# Mutating a nanobody against an archaeal DUF424 protein

The target was a DUF424 domain-containing protein from Archaea. Its site consisted mainly of beta strands rich in hydrophobic side chains, bordered by loops and a stretch of helix.

Target sequence: MPAPSPKWRRMDHKGFSVRTAAFQGRVLVNICDEELVGKVVEEGKLKVHLSKEFYSGEVVEKGEALRLIRTCSVVNLAGERSVSLAVENEIGTPEAIREIEDVPFLMIYKFSG

Starting nanobody: QVQLVESGGGLVQAGGSLRLSCAASGRTSLIPLMGWFRQAPGKEREFVAVVGWDGGSTDYAHSVKGRFTISRDNAKNTVYLQMNSLKPEDTAVYYCAVIPLDYSGGLEPYWGQGTQVTVSS

Predicted starting complex, target first:
């Protein structure tokens, strides 16, 4: 029911768009809040198109998104929900978060293991 | 398309230092994730170091940690590898790479032609 509820309740029902790739025997993943797919943001030389081509894949629930964040060698996170999922679980460095037009981005590298 | 040109390789005595450079051209946007890989004769290409767009988010192979430092100059779209305390086992062709799955990039990596580093005992 659409009762007046906190913002966090509405966000719990939305999924995450994920797209994986292989590189040098490792798994890399783009994870984006599903509602942001198609959005373009920019700052200076940096232009980010959260295109369906690179971010549209399977839409997954929070548990699967977290599993990918924990296991993939490179994790590119786009959006408040995706970035918060990593930070709330103490994965990644909050100081590395970059906001572009109010969209937070975080990249996590675990090439060493 | 992106073109990567490495430089700075050469012959050096064990314990010495070299600084590798890799200039990226053919793209006006910032490249989010770049790194260095190396391949010794008869071995598979292996990871050395990676740096994100902020210049501070880095990771290193265990064999080079503490001896090698990766950095970047975003104005020049160039990545560097400072190699100190070099050992004969560091001898390899060093390759610069654009690592796929960036925020705005494609799913294909780009590789430079490689630069030879030879460390004599």

Nothing here was measured: the structures were predicted, and every binding outcome was inferred from them. Numbering runs sequentially along each chain, without an antibody scheme, and residues belong to the binder unless marked as the target's.

Initially, the CDR1 and CDR2 loops gathered around target Y109, CDR3 stretched from target F23 to F105, and the framework touched target F23, Q24 and F111. Each mutant was compared with the parent sequence, meaning the best design up to that point.

## CDR2 and the base of CDR3

Mutating D to L at position 54 made no appreciable difference to predicted binding. The aspartate had lacked a steady partner, whereas leucine rested against target R98 in a shifted pose. An added contact did not amount to an advantage, and the mutation was dropped.

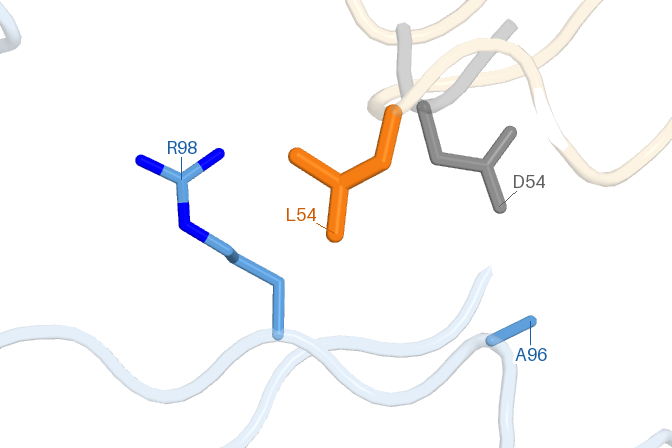
D to L at position 54 near target A96 and R98, with the old side chain gray, the new one orange and target residues blue. These views use one predicted model apiece and draw its polar contacts as dashes; the text follows the consensus of the predictions, so the two can differ.

Due to G to I at position 52 and I to V at position 99, the predicted interaction was undermined. G52 had made a backbone hydrogen bond to target Y109, and I99 had touched target F23 and F111. The mutant could not be placed reliably. Crowding at position 52 was plausible, but neither mutation was tested alone.

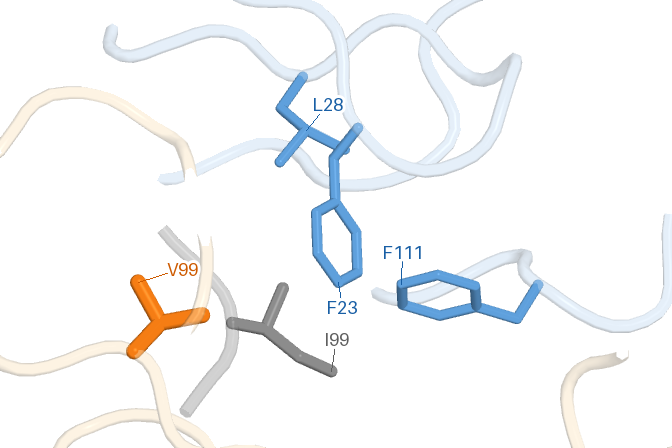
I to V at position 99, overlaid on the parent pose beside target F23, L28 and F111.

The mutant with I to M at position 99 and L to R at position 107 was about level with the parent sequence in predicted binding. Methionine exchanged target F23 and F111 for target L28, while arginine gave up leucine's contact with target A21. The pose shifted, apparently accommodating both.

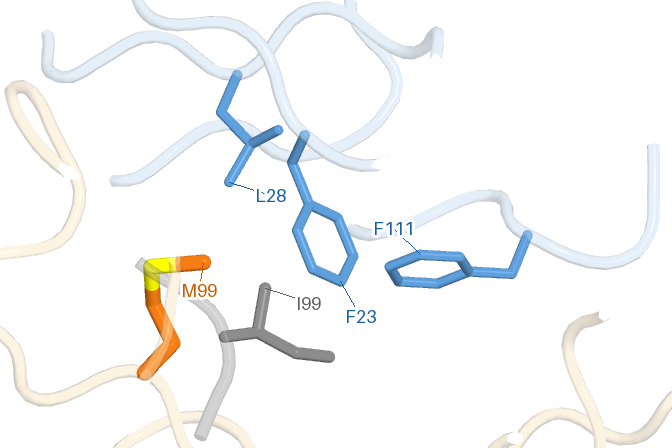
I to M at position 99 among target F23, L28 and F111.

## The middle of CDR3, alone and with CDR2

Carrying P to A at position 100 and Y to V at position 103, the binder was essentially unchanged in modelled binding. Alanine lost proline's contacts with target F23 and L28. Y103 had lain against target V48 and F105, with a backbone hydrogen bond to target Y55, whereas valine only grazed target K47 and H49. The contacts did not explain why these losses cost so little.

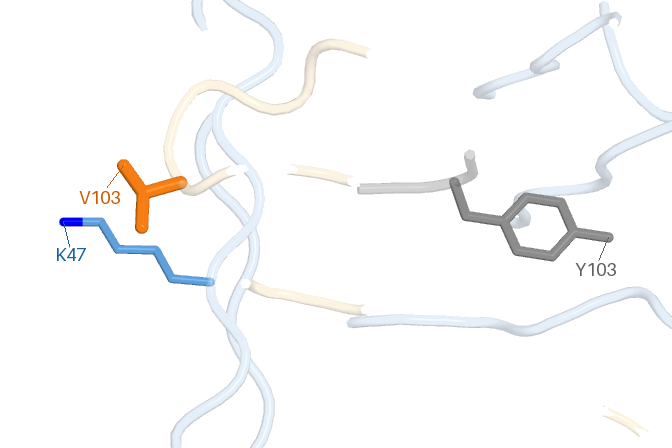
Y to V at position 103 near target K47, with the old binder overlaid on the new pose.

On its own, Y to V at position 103 also left predicted binding about the same. Valine merely brushed target F54, but L101 took over the contact with target F105, and W53 hydrogen-bonded to the backbone of target A96. These adjustments may have compensated for the missing ring.

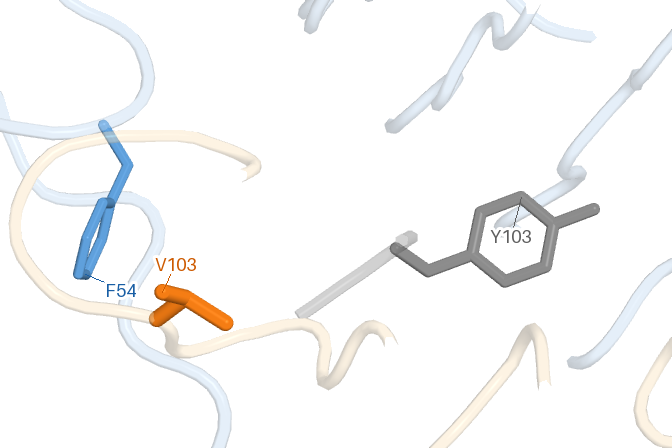
Y to V at position 103 near target F54, shown in the mutant's pose.

With G to W at position 52 and Y to V at position 103, the predicted interaction was severely undermined, and no trustworthy pose emerged. Since the valine alone had been tolerated, tryptophan was the likely cause. Glycine, having no side chain, probably allowed a close backbone approach to target Y109 that a bulky ring obstructed.

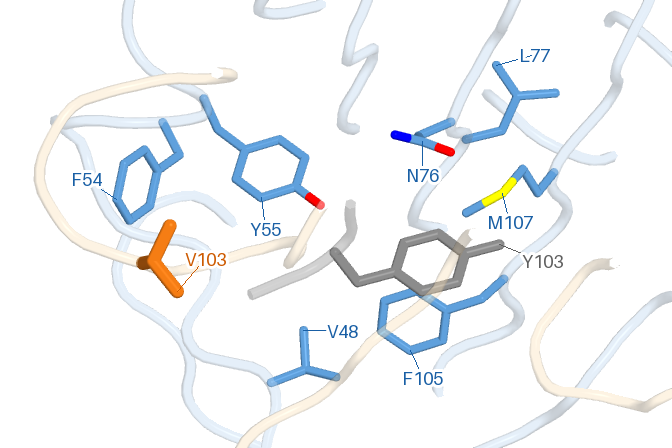
Y to V at position 103, overlaid on the parent pose near target V48, Y55 and F105.

The mutant with D to S at position 59 and Y to I at position 103 was a weaker predicted binder. D59 had hydrogen-bonded to the backbone of target F111 and S112 and to the latter's side chain; serine kept only the bond to target F111. Isoleucine traded tyrosine's partners for target F54. Given the tolerance for valine at 103, the reduced polar network was the likelier, though unproven, explanation.

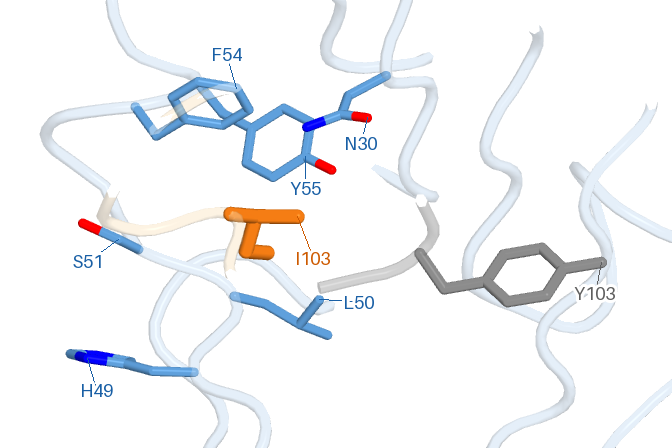
Y to I at position 103 near target H49, F54 and Y55, shown in the mutant's pose.

## CDR1 and its neighbouring loops

Carrying S to Y at position 29, the binder was greatly improved in predicted binding over the starting sequence, which had remained the parent. Serine had made no lasting contact, whereas tyrosine reached target K45 and L46. Its broad ring probably covered the leucine and the hydrocarbon part of the lysine. This mutant became the parent sequence.

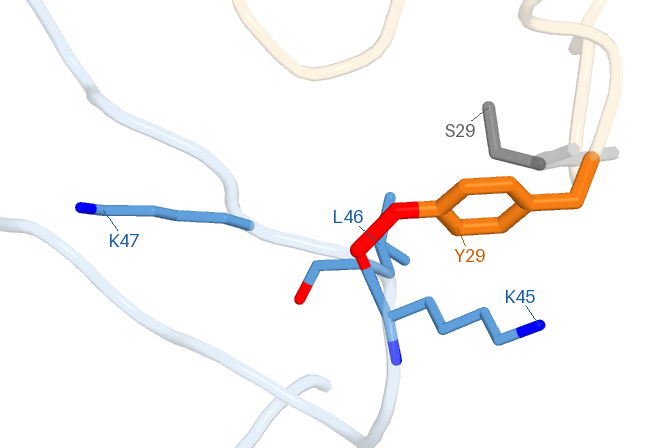
S to Y at position 29 beside target K45, L46 and K47, shown in the mutant's pose.

Mutating S to D at position 104 made predicted binding worse. Serine had hydrogen-bonded to the backbone of target H49; aspartate bonded to target H49 and S51 and touched target F54. However, Y29 left target K45 and L46, suggesting that local gains were outweighed by losses elsewhere.

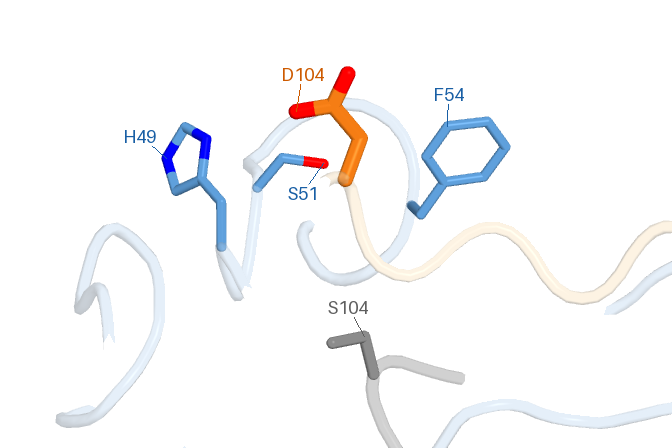
S to D at position 104 beside target H49, S51 and F54, shown in the mutant's pose.

Due to L to D at position 33 and G to L at position 52, the modelled interaction was weakened. L33 had nestled among target V74, M107 and Y109, but aspartate retained only the last, adding a hydrogen bond. L52 touched target A96 and Y109 without glycine's backbone bond. Either charge on a hydrophobic patch or bulk at 52 could have been responsible.

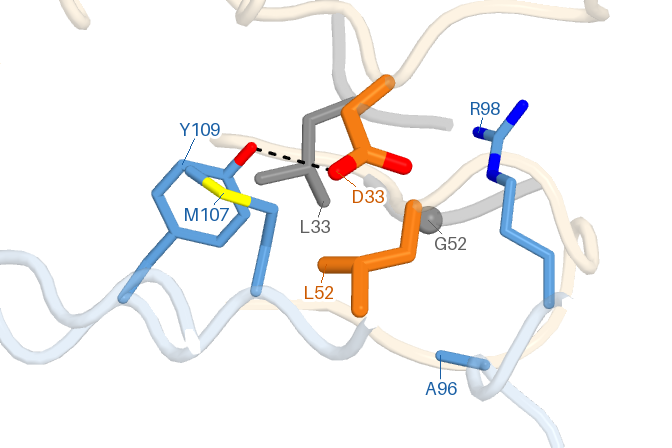
L to D at position 33 and G to L at position 52 near target A96, R98, M107 and Y109.

The mutant with P to Y at position 100 and Y to D at position 103 was a far weaker predicted binder. Y100 did not replace proline's packing against target F23 and L28, and D103 abandoned target V48, Y55, R98 and F105, scarcely reaching target H49. Y29 also lost its partners, so the disruption seemed to spread beyond CDR3.

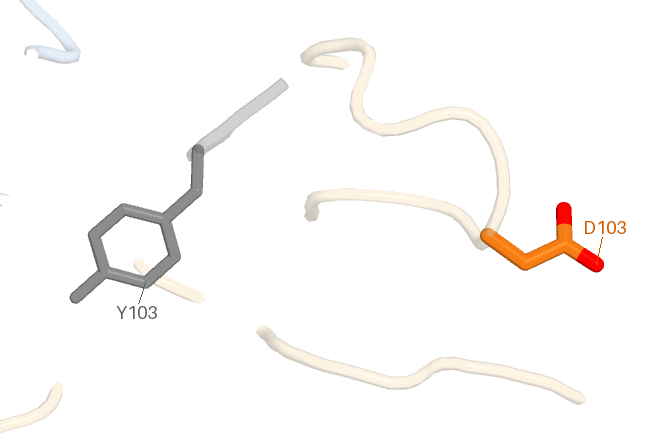
Y to D at position 103, with no target residue close enough to draw.

## Across the target's strands

Carrying S to R at position 57, the binder was impaired in predicted binding. Arginine preserved serine's backbone bond and packing with target Y109 and added a hydrogen bond to target T93. Yet the pose shifted, taking I99 and P100 off target F23, which may have cost more than the new bond supplied.

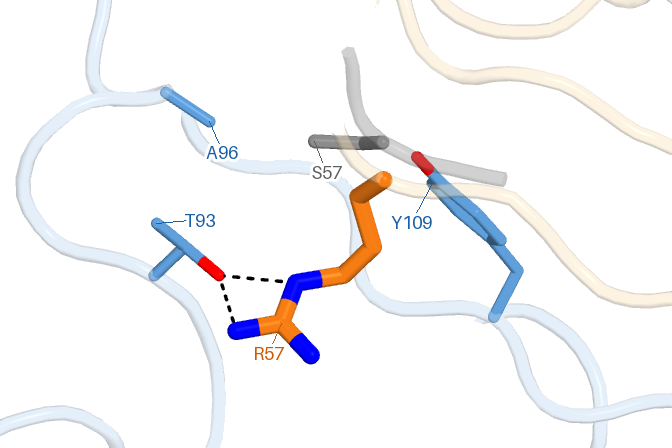
S to R at position 57 near target T93, A96 and Y109.

Combining S to R at position 57 with Y to V at position 103 likewise made modelled binding worse. Arginine stayed on target Y109, while valine gave up tyrosine's contacts and only skimmed target K47 and H49. I99 and P100 again left target F23, consistent with arginine driving the loss.

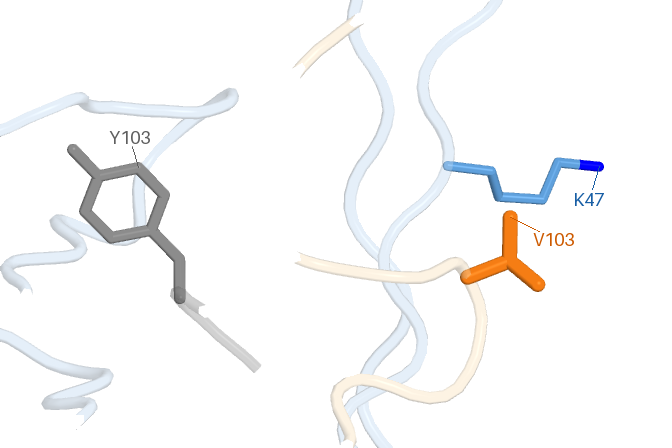
Y to V at position 103 near target K47, shown in the double mutant's pose.

Due to L to E at position 101, the predicted interaction was severely undermined, leaving no dependable pose. Leucine had been surrounded by target L28, V29, N30, V74 and N76. Glutamate would probably have had to shed water there with no positive charge to compensate.

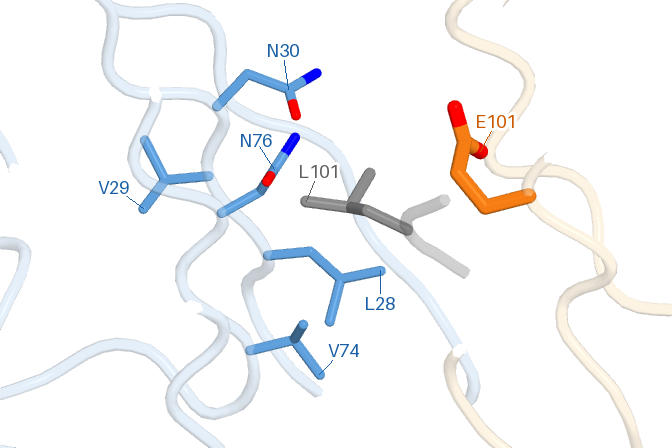
L to E at position 101, overlaid on the parent pose among target L28, V29, N30, V74 and N76.

The mutant with G to E at position 55 and P to F at position 109 was a stronger predicted binder. Position 55 had no steady contact before or after. Proline had touched only target F23, whereas phenylalanine spanned target F23 and F111. As the pose shifted, I99 moved from those rings to target V74 and M107, and R45 gained a backbone hydrogen bond to target Q24. Aromatic packing was a plausible cause, though not isolated, and both mutations entered the parent sequence.

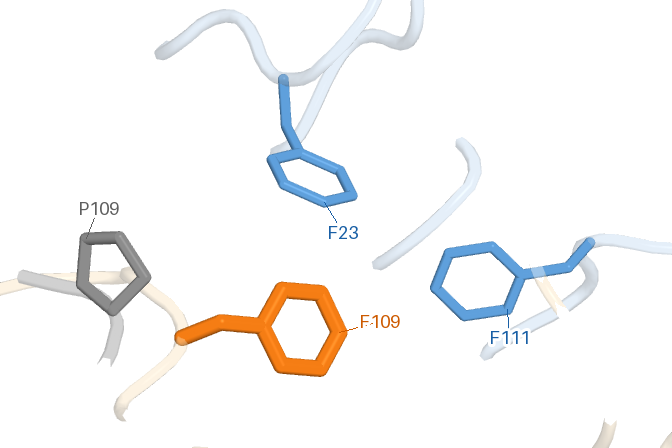
P to F at position 109 beside target F23 and F111.

## Around the edges of the site

Carrying Y to F at position 29, the binder was about unchanged in predicted binding. Tyrosine had contacted target K45 and L46, while phenylalanine only brushed the latter. The hydroxyl appeared dispensable, but the parent sequence kept tyrosine.

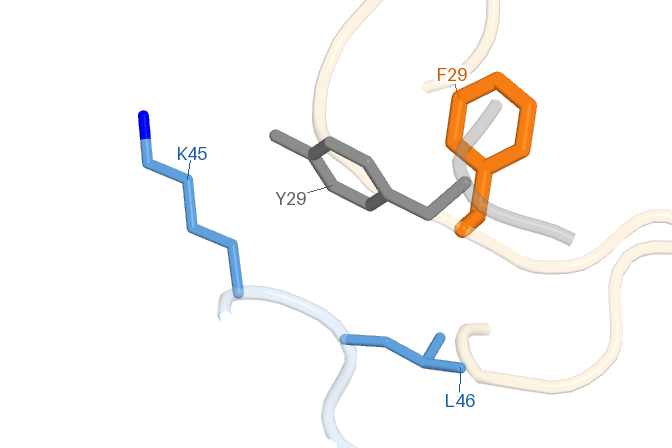
Y to F at position 29 near target K45 and L46.

Together, Y to F at position 103 and G to A at position 105 made little difference to predicted binding. In this parent, Y103 had packed and paired backbones with target K47; phenylalanine instead settled among target N30, L50, N76, L77, A78 and F105. Alanine replaced glycine's glancing contacts with a backbone bond to target N30. The richer contacts brought no evident benefit, and neither mutation was kept.

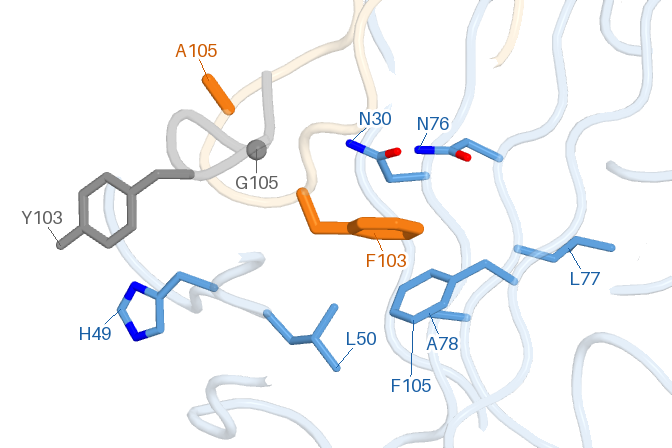
Y to F at position 103 and G to A at position 105 near target N30, L50, N76 and F105.

With V to I at position 51, the modelled interaction was undisturbed. Both residues hardly reached target Y109, so the extra carbon presumably had little to act on. Valine stayed.

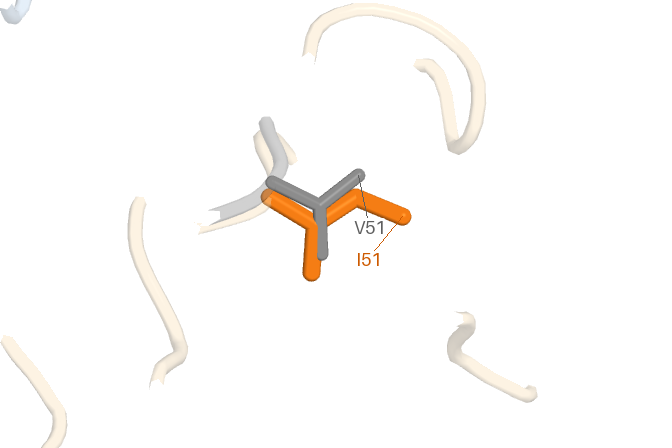
V to I at position 51, with no target residue near enough to show.

The mutant with L to Y at position 30 and S to D at position 104 was a stronger predicted binder than the parent sequence. Tyrosine retained leucine's partners, target L46 and R98, and position 104 still only grazed target F54. D54 gained contact with target E95, while I99 left target M107. A ring may have suited the target's flat arginine group, but the contacts did not settle the cause, and D104 had been tested alone only in an earlier parent. Both mutations were kept.

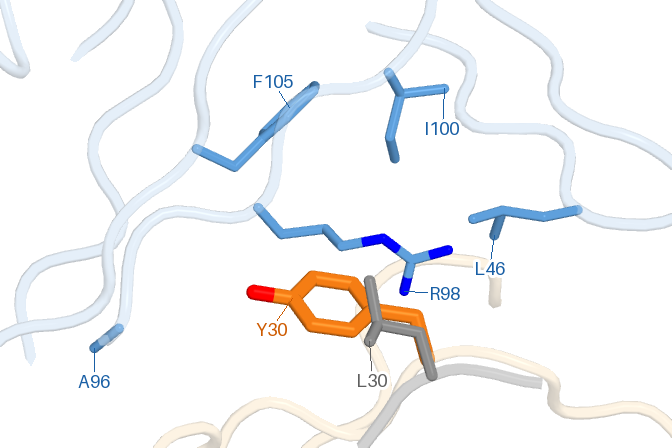
L to Y at position 30 near target L46, A96, R98 and F105.

## The whole interface

That mutant was the best overall, with far better predicted binding than the start and a confidently modelled interface. It carried Y29, Y30, E55, D104 and F109.

Final sequence: QVQLVESGGGLVQAGGSLRLSCAASGRTYYIPLMGWFRQAPGKEREFVAVVGWDEGSTDYAHSVKGRFTISRDNAKNTVYLQMNSLKPEDTAVYYCAVIPLDYDGGLEFYWGQGTQVTVSS

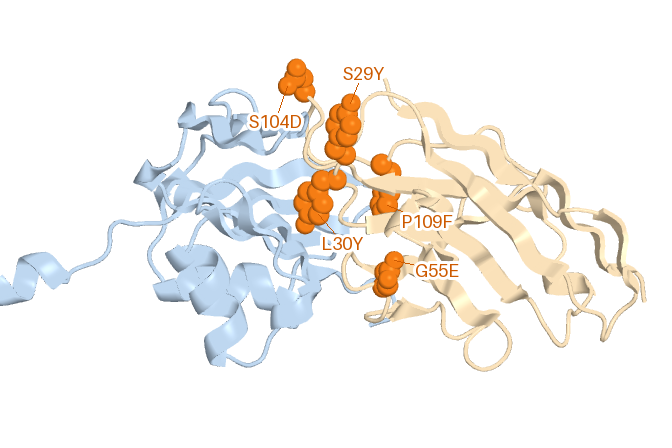
The final complex, with the target pale blue, the binder pale orange and the mutated side chains as orange spheres.

The predictions favored hydrophobic coverage of the target's strands, extended by aromatic side chains. The clearest gain was a ring at position 29, beside target K45 and L46. Y30 against target L46 and R98, and F109 against target F23 and F111, were favored as members of paired mutations. In the final model, P32, L33, V50 and I99 covered the patch of target V74, M107 and Y109, while framework F37, F47 and W111 met target F23 or F111.

The predictions also favored keeping leucine at 101, glycine at 52 and serine at 57 near target Y109, and aspartate at 59 for hydrogen bonds to target F111 and S112. They disfavored glutamate at 101, arginine at 57 and probably bulk at 52, with less direct evidence against aspartate at 33. Position 103 tolerated valine or phenylalanine, and the outcome with D104 varied with the surrounding sequence. New hydrogen bonds were not favored when they came at the expense of existing hydrophobic packing.